Mutating a nanobody against an aspartyl protease from Adonisia turfae

The starting design is a 116-residue nanobody that sits with all three CDR loops against a largely beta-strand surface of an Adonisia turfae aspartyl protease. All structures and effects here are computational, coming from a prediction model's interface score rather than an assay.

Target sequence, possibly one domain of the protein: MAKDSTVAVATAPVAATATGVARVPIIQRRGGTPVIAVNFNGRRYPMILDTGASHTHITRAMANDLGINVVGQASVATASNSRAVVDVGYVESISVGNITHRNLPVSIGDAVPIGLLGNDVYKNFDVILQVNSVEFRPR

Starting nanobody: QVQLVESGGGLVQPGGRLRLSCAASGFPFSWADMQWYRQSPGTERELVAAIAALGDGTDYGDSVKGRFTISRDNAKTTVYLEMNSLKPEDTATYYCSALVFNKNYWGRGTQVTVSS

This is the structural model for those sequences.
Amino acid sequence: MAKDSTVAVATAPVAATATGVARVPIIQRRGGTPVIAVNFNGRRYPMILDTGASHTHITRAMANDLGINVVGQASVATASNSRAVVDVGYVESISVGNITHRNLPVSIGDAVPIGLLGNDVYKNFDVILQVNSVEFRPR
Amino acid sequence: QVQLVESGGGLVQPGGRLRLSCAASGFPFSWADMQWYRQSPGTERELVAAIAALGDGTDYGDSVKGRFTISRDNAKTTVYLEMNSLKPEDTATYYCSALVFNKNYWGRGTQVTVSS
């Protein structure tokens, strides 16, 4: 019987759904990288659009604000042969433009001052960076 | 329910090749560290290959380095083991394993037999 693991791990993320092409405003830039607004459980948060991140990361302040509990940890192999451990929780709903995910696992921590929107959210989309917006086109 | 289903095992001659697949479901695959282990009767399971979920990185047991390659396809939620230059010593049951949020899950295994 998979008691605790069923609660924490048994739920696969619901597949993203998309309707057409969406253009999302860039609200600022950090080091040249776009920051866009992303809805988490219906609330807007600034997120760095980080095409180098495979998984979405939220700050501990965001997790507290959203009521997200840590359900486990994940480890990350780094180029320096160290392994970092990050807390993980589930977000009930994430949406940005025409992209919606439910039950998405995210890492939680304070490595950066705002969250990072990773490839796990837009992997099925072409991402087109424009001067003042980001366009998400379904593949 | 977590499922890990290995396939691709069989009988092969020394020097031959096989490709093992492990189809996964019931957990967030892209967050899982994936491994292949093997076990011969009367021995403990030994690590064959591992591939990290986050960041990059693969690791191999010393006896298979240069001959085996682990890879993953997150879109198909599948991990692979390419086995080349097979030796009789590679004969074992091969198990797929997933480490997800500090919990280990195991497949039922697939038999690989290397014999003339």

Numbering runs sequentially along each chain, not by an antibody scheme. In CDR1, Trp31 lies against the target's His55, Ala74, Val88, Pro105, Val106 and Ser107. Pro28 rests on target Pro105, Ser30 hydrogen bonds to target His55, and Asp33 forms a salt bridge with target Arg83. In CDR2, Leu54 meets the target's His55 and Val76 and makes a backbone hydrogen bond with its Ala77. In CDR3, Phe101 covers the target's Val88, Tyr90 and Pro105. Each step mutates the nanobody and is compared with the baseline, the best design so far.

The first step puts valine in place of Gly57 in CDR2, and the calculation favors it. Neither residue holds a steady contact with the target. Nearby, Asp56 takes over the salt bridge to target Arg83 from Asp33, and Leu54 loosens from the target's His55 and Val76. The benefit may be indirect, since replacing glycine restricts a loop's backbone. Val57 enters the baseline.

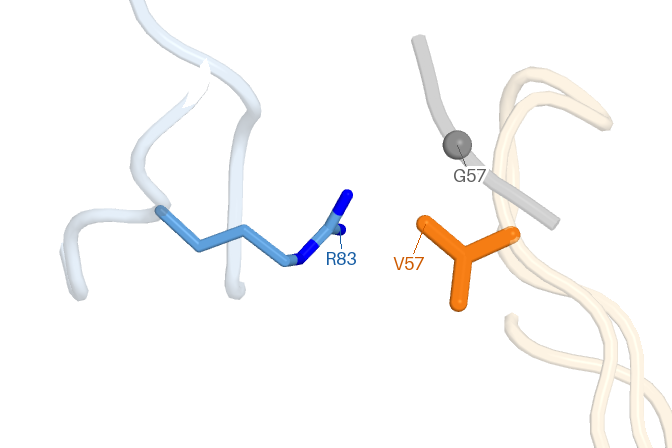
Valine in place of Gly57 near target Arg83, with the old side chain gray, the new one orange and target residues blue in the close-ups. Throughout, dashed lines are the polar contacts of just the one model drawn; the text goes by what most predictions agree on, which may be fewer bonds.

Next come tyrosine in place of Leu54 and aspartate in place of Phe101. The pair is strongly disfavored, and the model cannot place the variant with confidence. Leu54 only grazes the target, whereas Phe101 covers the target's Ala10, Gly72, Val88, Tyr90 and Pro105. A charge on that mostly nonpolar patch is the likelier cause, though the mutations are not separated. The baseline stands.

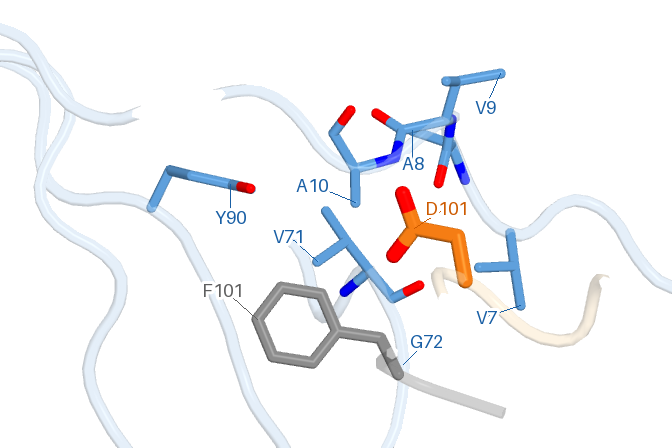
Aspartate at 101, with the variant laid onto the earlier pose, near the target's Val7 to Ala10, Val71, Gly72 and Tyr90.

Serine in place of Val57 leaves the score essentially level. Like valine, it finds no lasting partner on the target. If a small polar residue serves as well, the earlier gain probably owes more to leaving glycine behind than to valine's hydrophobicity. Val57 stays.

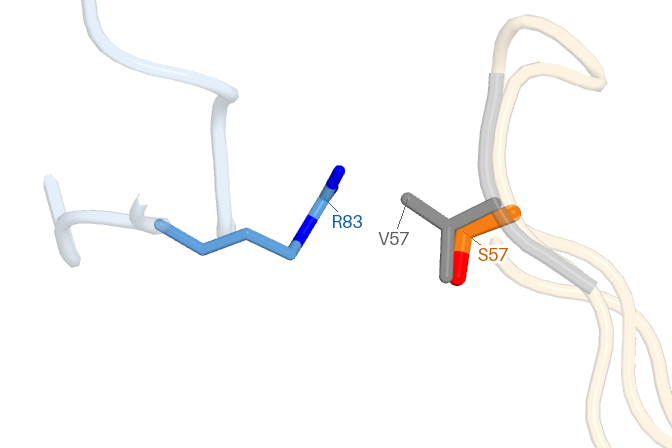
Serine in place of Val57, with target Arg83.

Glutamate in place of Asp33, together with phenylalanine in place of Leu54, is predicted to boost binding greatly. Asp33 has no steady contact in the baseline, but glutamate, one carbon longer, reaches target Arg83, while Asp56 gives up its bridge. Phe54 settles against the target's Ser54 and His55, which leucine only brushes. Ala52 now meets the target's Ala77 and Arg83, and Ala53 gains a backbone hydrogen bond to its Ser75, although Ser30 and Asn102 each lose a hydrogen bond. Longer reach and a broader nonpolar face may both help. Both mutations are carried forward.

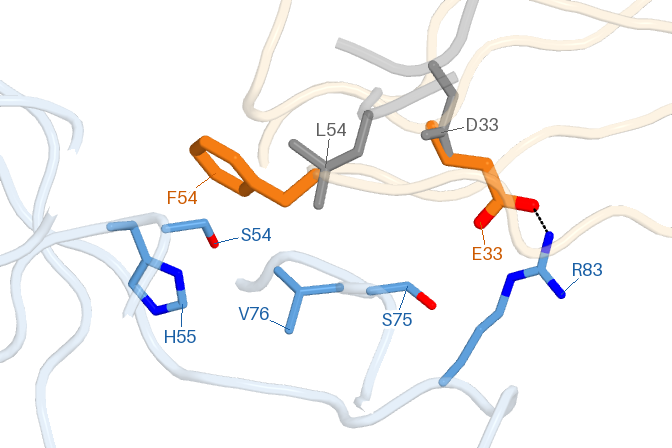
Phenylalanine at 54 and glutamate at 33, with the target's Ser54, His55, Ser75, Val76 and Arg83.

With tryptophan in place of Ala50 and serine in place of Asn102, the predicted effect is strongly negative. Trp50 presses against target Arg83, which alanine hardly reaches. Ser102 keeps the hydrogen bond to the backbone of target Gln73 but loses asparagine's packing there. Ser30 regains its bond to target His55, yet Ala52 leaves target Arg83 and Ala53 parts from the target's Ser75 and Val76. The bulky ring may be levering CDR2 away. Neither mutation is kept.

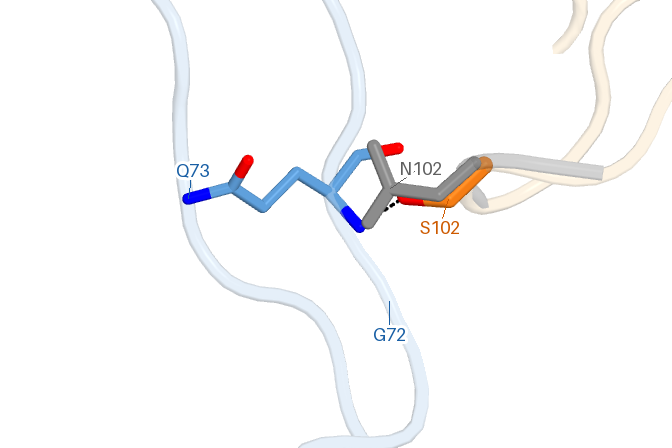
Serine in place of Asn102, beside the target's Gly72 and Gln73.

The following step tries tyrosine in place of Trp31 and leucine in place of Ile51, and is far inferior by the score. Tyr31 retains most of tryptophan's neighbors, trading packing against target Ser107 for a hydrogen bond to its backbone. Position 51 only skims target Arg83 either way. Phe101 slips off the target's Ala74 and Pro105, and Asn102 loses its backbone partner. The smaller ring may support CDR3 less well, though Leu51 could contribute. The baseline is unchanged.

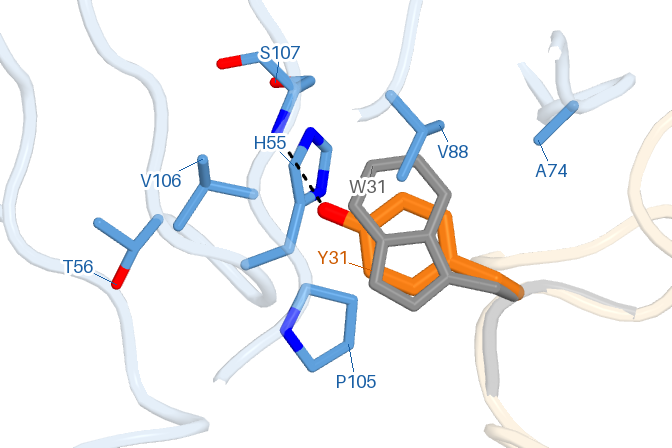
Tyrosine at 31, with the old binder laid onto the new pose, among the target's His55, Thr56, Ala74, Val88 and Pro105 to Ser107.

The calculation heavily disfavors glutamine in place of Pro28 combined with threonine in place of Ala52. No reliable pose emerges, so there are no new contacts to read. In the baseline, Pro28 rests on target Pro105, and Ala52 on the target's Ala77 and Arg83. Both mutations bring polar groups to packing positions, and losing proline may also loosen CDR1. Both are dropped.

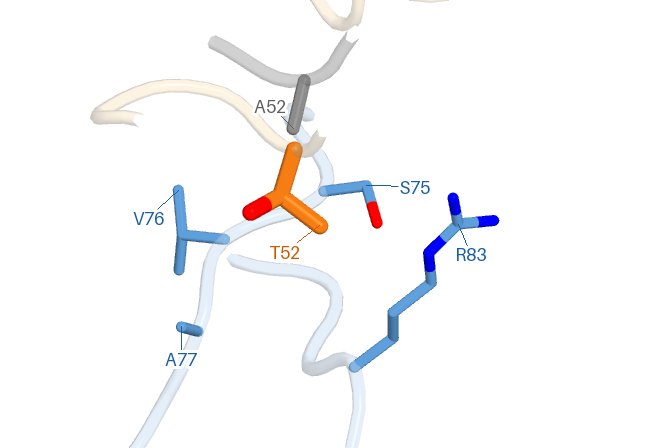
Threonine in place of Ala52, with the target's Ser75, Val76, Ala77 and Arg83.

Aspartate in place of Ala53 and glutamate in place of Asn102 are predicted to diminish binding sharply. Asp53 gains a hydrogen bond to target His55 and a salt bridge to target Arg83, but loses alanine's backbone bonds to the target's Ser75 and Ala77 and its contact with Val76. Glu102 still touches target Gln73, without the hydrogen bond. The pose shifts and Glu33 loses its bridge, suggesting that the second acid competes for the arginine. The baseline holds.

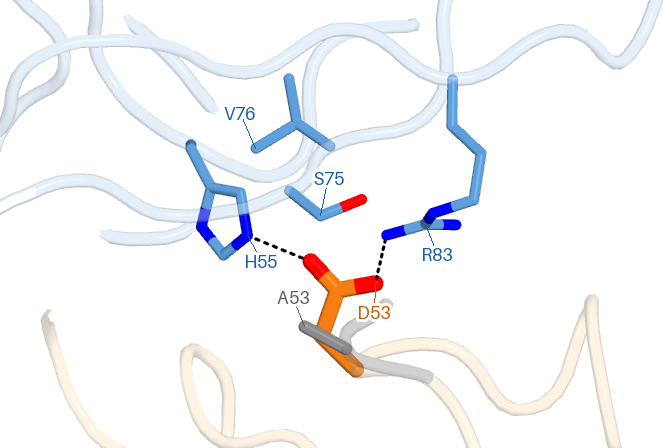
Aspartate at 53, with the old binder laid onto the new pose, near the target's His55, Ser75, Val76 and Arg83.

Isoleucine in place of Ala52, with arginine in place of Asn104, proves superior by the score. Ile52 keeps alanine's contacts with the target's Ala77 and Arg83 and extends to its Ser75 and Val76, while Ala53 loses its backbone bonds and packing along that stretch. Position 104 has no steady contact before or after. Broader nonpolar packing at 52 is a plausible explanation, although arginine's share is not isolated. Both join the baseline.

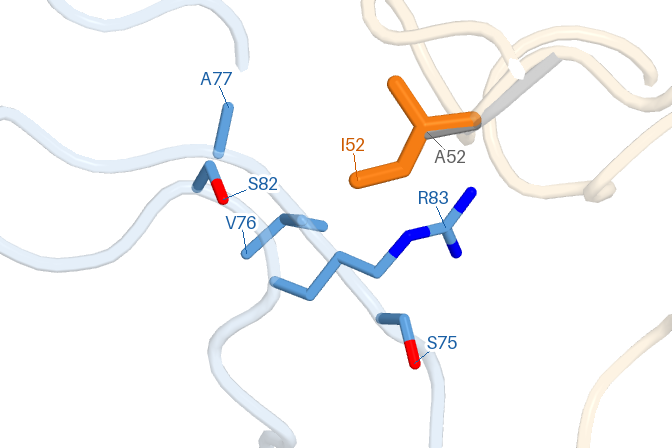
Isoleucine at 52, with the old binder laid onto the new pose, beside the target's Ser75 to Ala77, Ser82 and Arg83.

Tryptophan in place of Phe27 and histidine in place of Phe54 have a large negative predicted effect. Trp27 just reaches target Thr11, where phenylalanine has no steady contact. His54 stays against the target's His55 and Val76 and exchanges packing with its Ser54 for a hydrogen bond. Phe101 loses target Pro105. The more polar ring may suit this surface less, or Trp27 may disturb neighboring loops. Neither is retained.

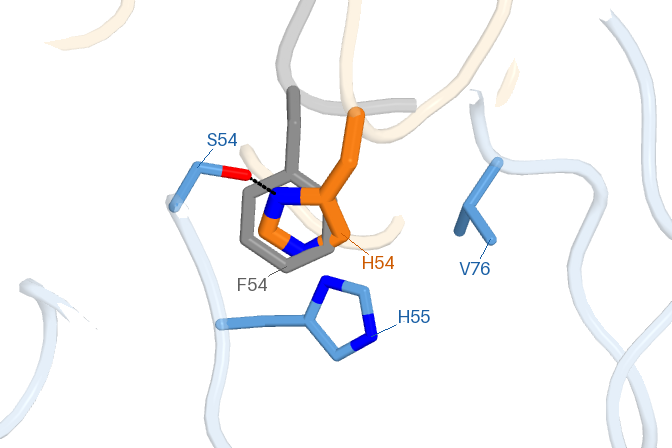
Histidine in place of Phe54, with the target's Ser54, His55 and Val76.

Valine in place of Ile52, paired with asparagine in place of Asp56, is disfavored by the calculation. One carbon smaller, Val52 touches only Arg83 on the target, giving up Ser75, Val76 and Ala77. Position 56 remains without a steady partner. Ala53 recovers both backbone hydrogen bonds, but these apparently do not make up for the lost packing. Ile52 and Asp56 stay.

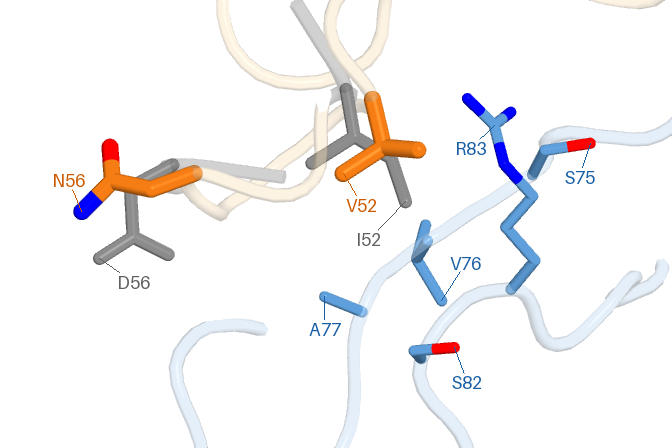
Valine at 52 and asparagine at 56, with the target's Ser75 to Ala77, Ser82 and Arg83.

On its own, threonine in place of Trp31 is predicted to diminish binding severely. The model no longer settles on a trustworthy arrangement. Tryptophan spans the target surface from His55 across Val88 to Pro105 and Ser107, which a short polar side chain presumably cannot do. This single mutation marks Trp31 as a likely anchor, and it remains in the baseline.

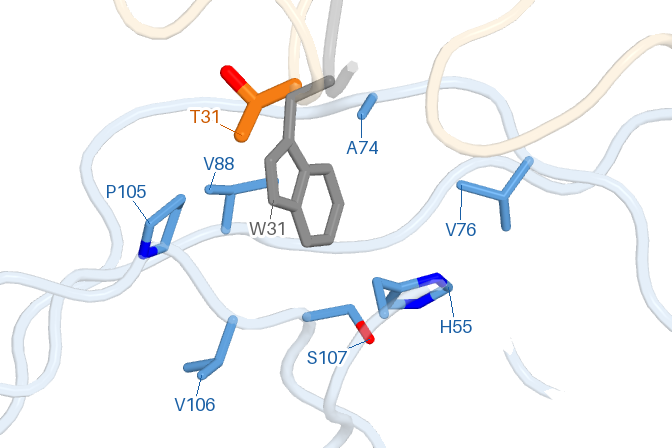
Threonine in place of Trp31, among the target's His55, Ala74, Val76, Val88 and Pro105 to Ser107.

Proline in place of Ile52 is far inferior by the score. All of isoleucine's steady contacts disappear and the pose moves. Glu33 separates from target Arg83, and Phe54 from target Ser54. Proline has little reach and constrains the backbone, which probably reshapes CDR2. Isoleucine is kept.

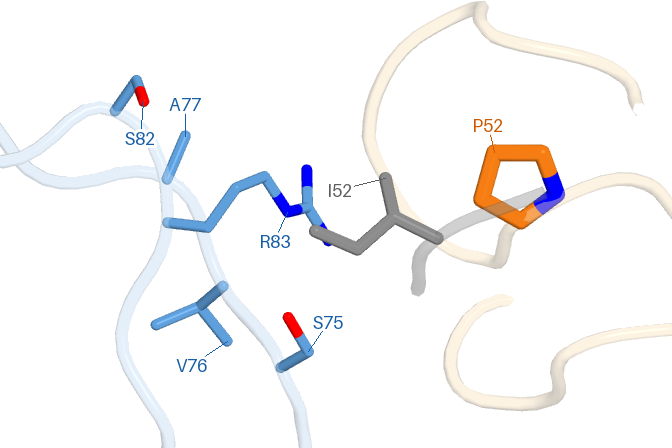
Proline in place of Ile52, with the target's Ser75 to Ala77, Ser82 and Arg83.

For tryptophan in place of Ile52 plus tyrosine in place of Phe101, the predicted effect is strongly negative, and the docking becomes uncertain. Tryptophan may be too large for isoleucine's space. Tyrosine adds a hydroxyl to a ring lying against the target's Gly72, Ala74, Val88, Tyr90 and Pro105, where it could be hard to accommodate. Either might be responsible, and both are discarded.

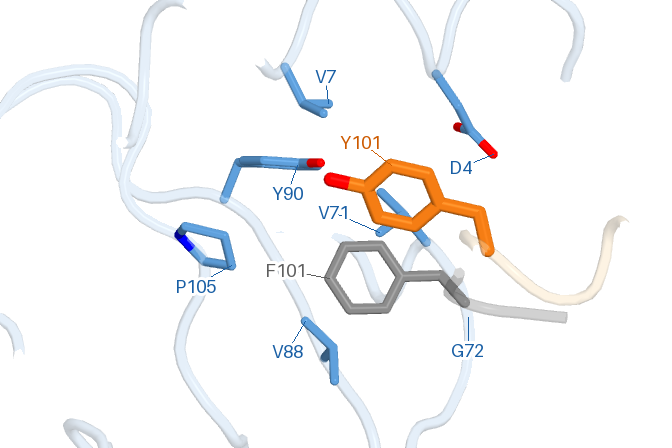
Tyrosine at 101, with the variant laid onto the earlier pose, near the target's Asp4, Val7, Val71, Gly72, Val88, Tyr90 and Pro105.

Phenylalanine in place of Pro28 and lysine in place of Val100 are strongly disfavored. Phe28 keeps the contact with target Pro105 and adds target Leu104. Lys100 brushes target Tyr90, whereas valine has no steady contact. The pose shifts, but the added contacts do not themselves explain the decline. The baseline carries on.

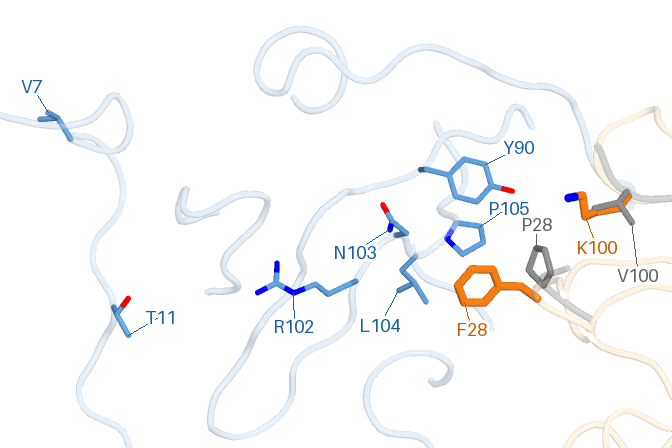
Phenylalanine at 28 and lysine at 100, with the target's Val7, Thr11, Tyr90 and Arg102 to Pro105.

Asparagine in place of Gly26 makes no appreciable difference to the calculation. Neither residue engages the target steadily, so this CDR1 position appears to lie outside the working interface. Gly26 remains.

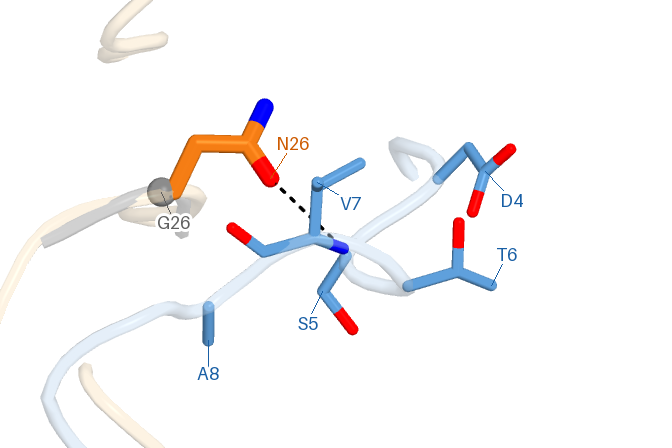
Asparagine in place of Gly26, with the target's Asp4 to Ala8.

Asparagine in place of Phe54 is predicted to diminish binding. Asn54 still meets the target's His55 and Val76 and adds a hydrogen bond to the backbone of its Ala77, while Ser30 gains a backbone bond to target His55. However, position 54 loses target Ser54, and Ile52 loses target Ser75. The ring's packing seems worth more than the added polar bonds, and Phe54 stays.

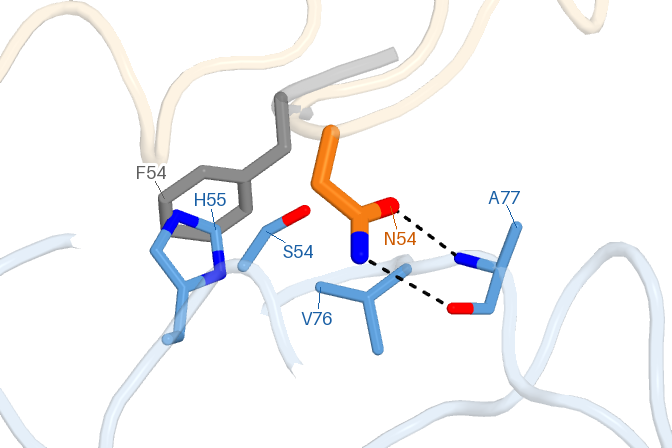
Asparagine in place of Phe54, with the target's Ser54, His55, Val76 and Ala77.

The best design overall carries Glu33, Ile52, Phe54, Val57 and Arg104. It is far superior to the start by the score, and its predicted interface is confident.

Final nanobody: QVQLVESGGGLVQPGGRLRLSCAASGFPFSWAEMQWYRQSPGTERELVAAIIAFGDVTDYGDSVKGRFTISRDNAKTTVYLEMNSLKPEDTATYYCSALVFNKRYWGRGTQVTVSS

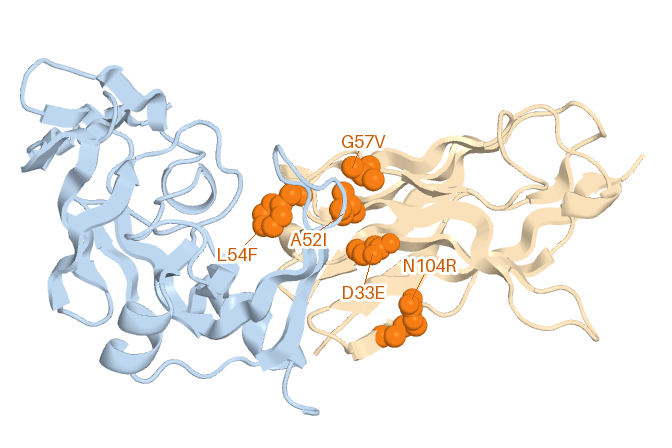
The whole final complex, with the target pale blue, the binder pale orange and side chains that differ from the start as orange spheres.

Against this target, the predictions favor large nonpolar rings on the surface around its Val88 and Pro105: tryptophan at binder position 31 and phenylalanine at 101, with Pro28 alongside. In CDR2 they favor isoleucine at 52, along the target's Ser75 to Ala77, and phenylalanine at 54, against its Ser54, His55 and Val76. The favored polar links are Glu33 to target Arg83 and Asn102 to the backbone of target Gln73. Position 57 does about equally well with valine or serine, and 26 with glycine or asparagine.

The predictions argue against shrinking Trp31, putting proline at 52, or exchanging the ring at 54 for a small polar group. From paired mutations, and so less certainly, they also discourage charge or a hydroxyl at 101, tryptophan at 50 or 52, and a second acid at 53 competing for target Arg83. At this site, the calculation generally prefers well-fitted packing to an extra hydrogen bond gained at its expense.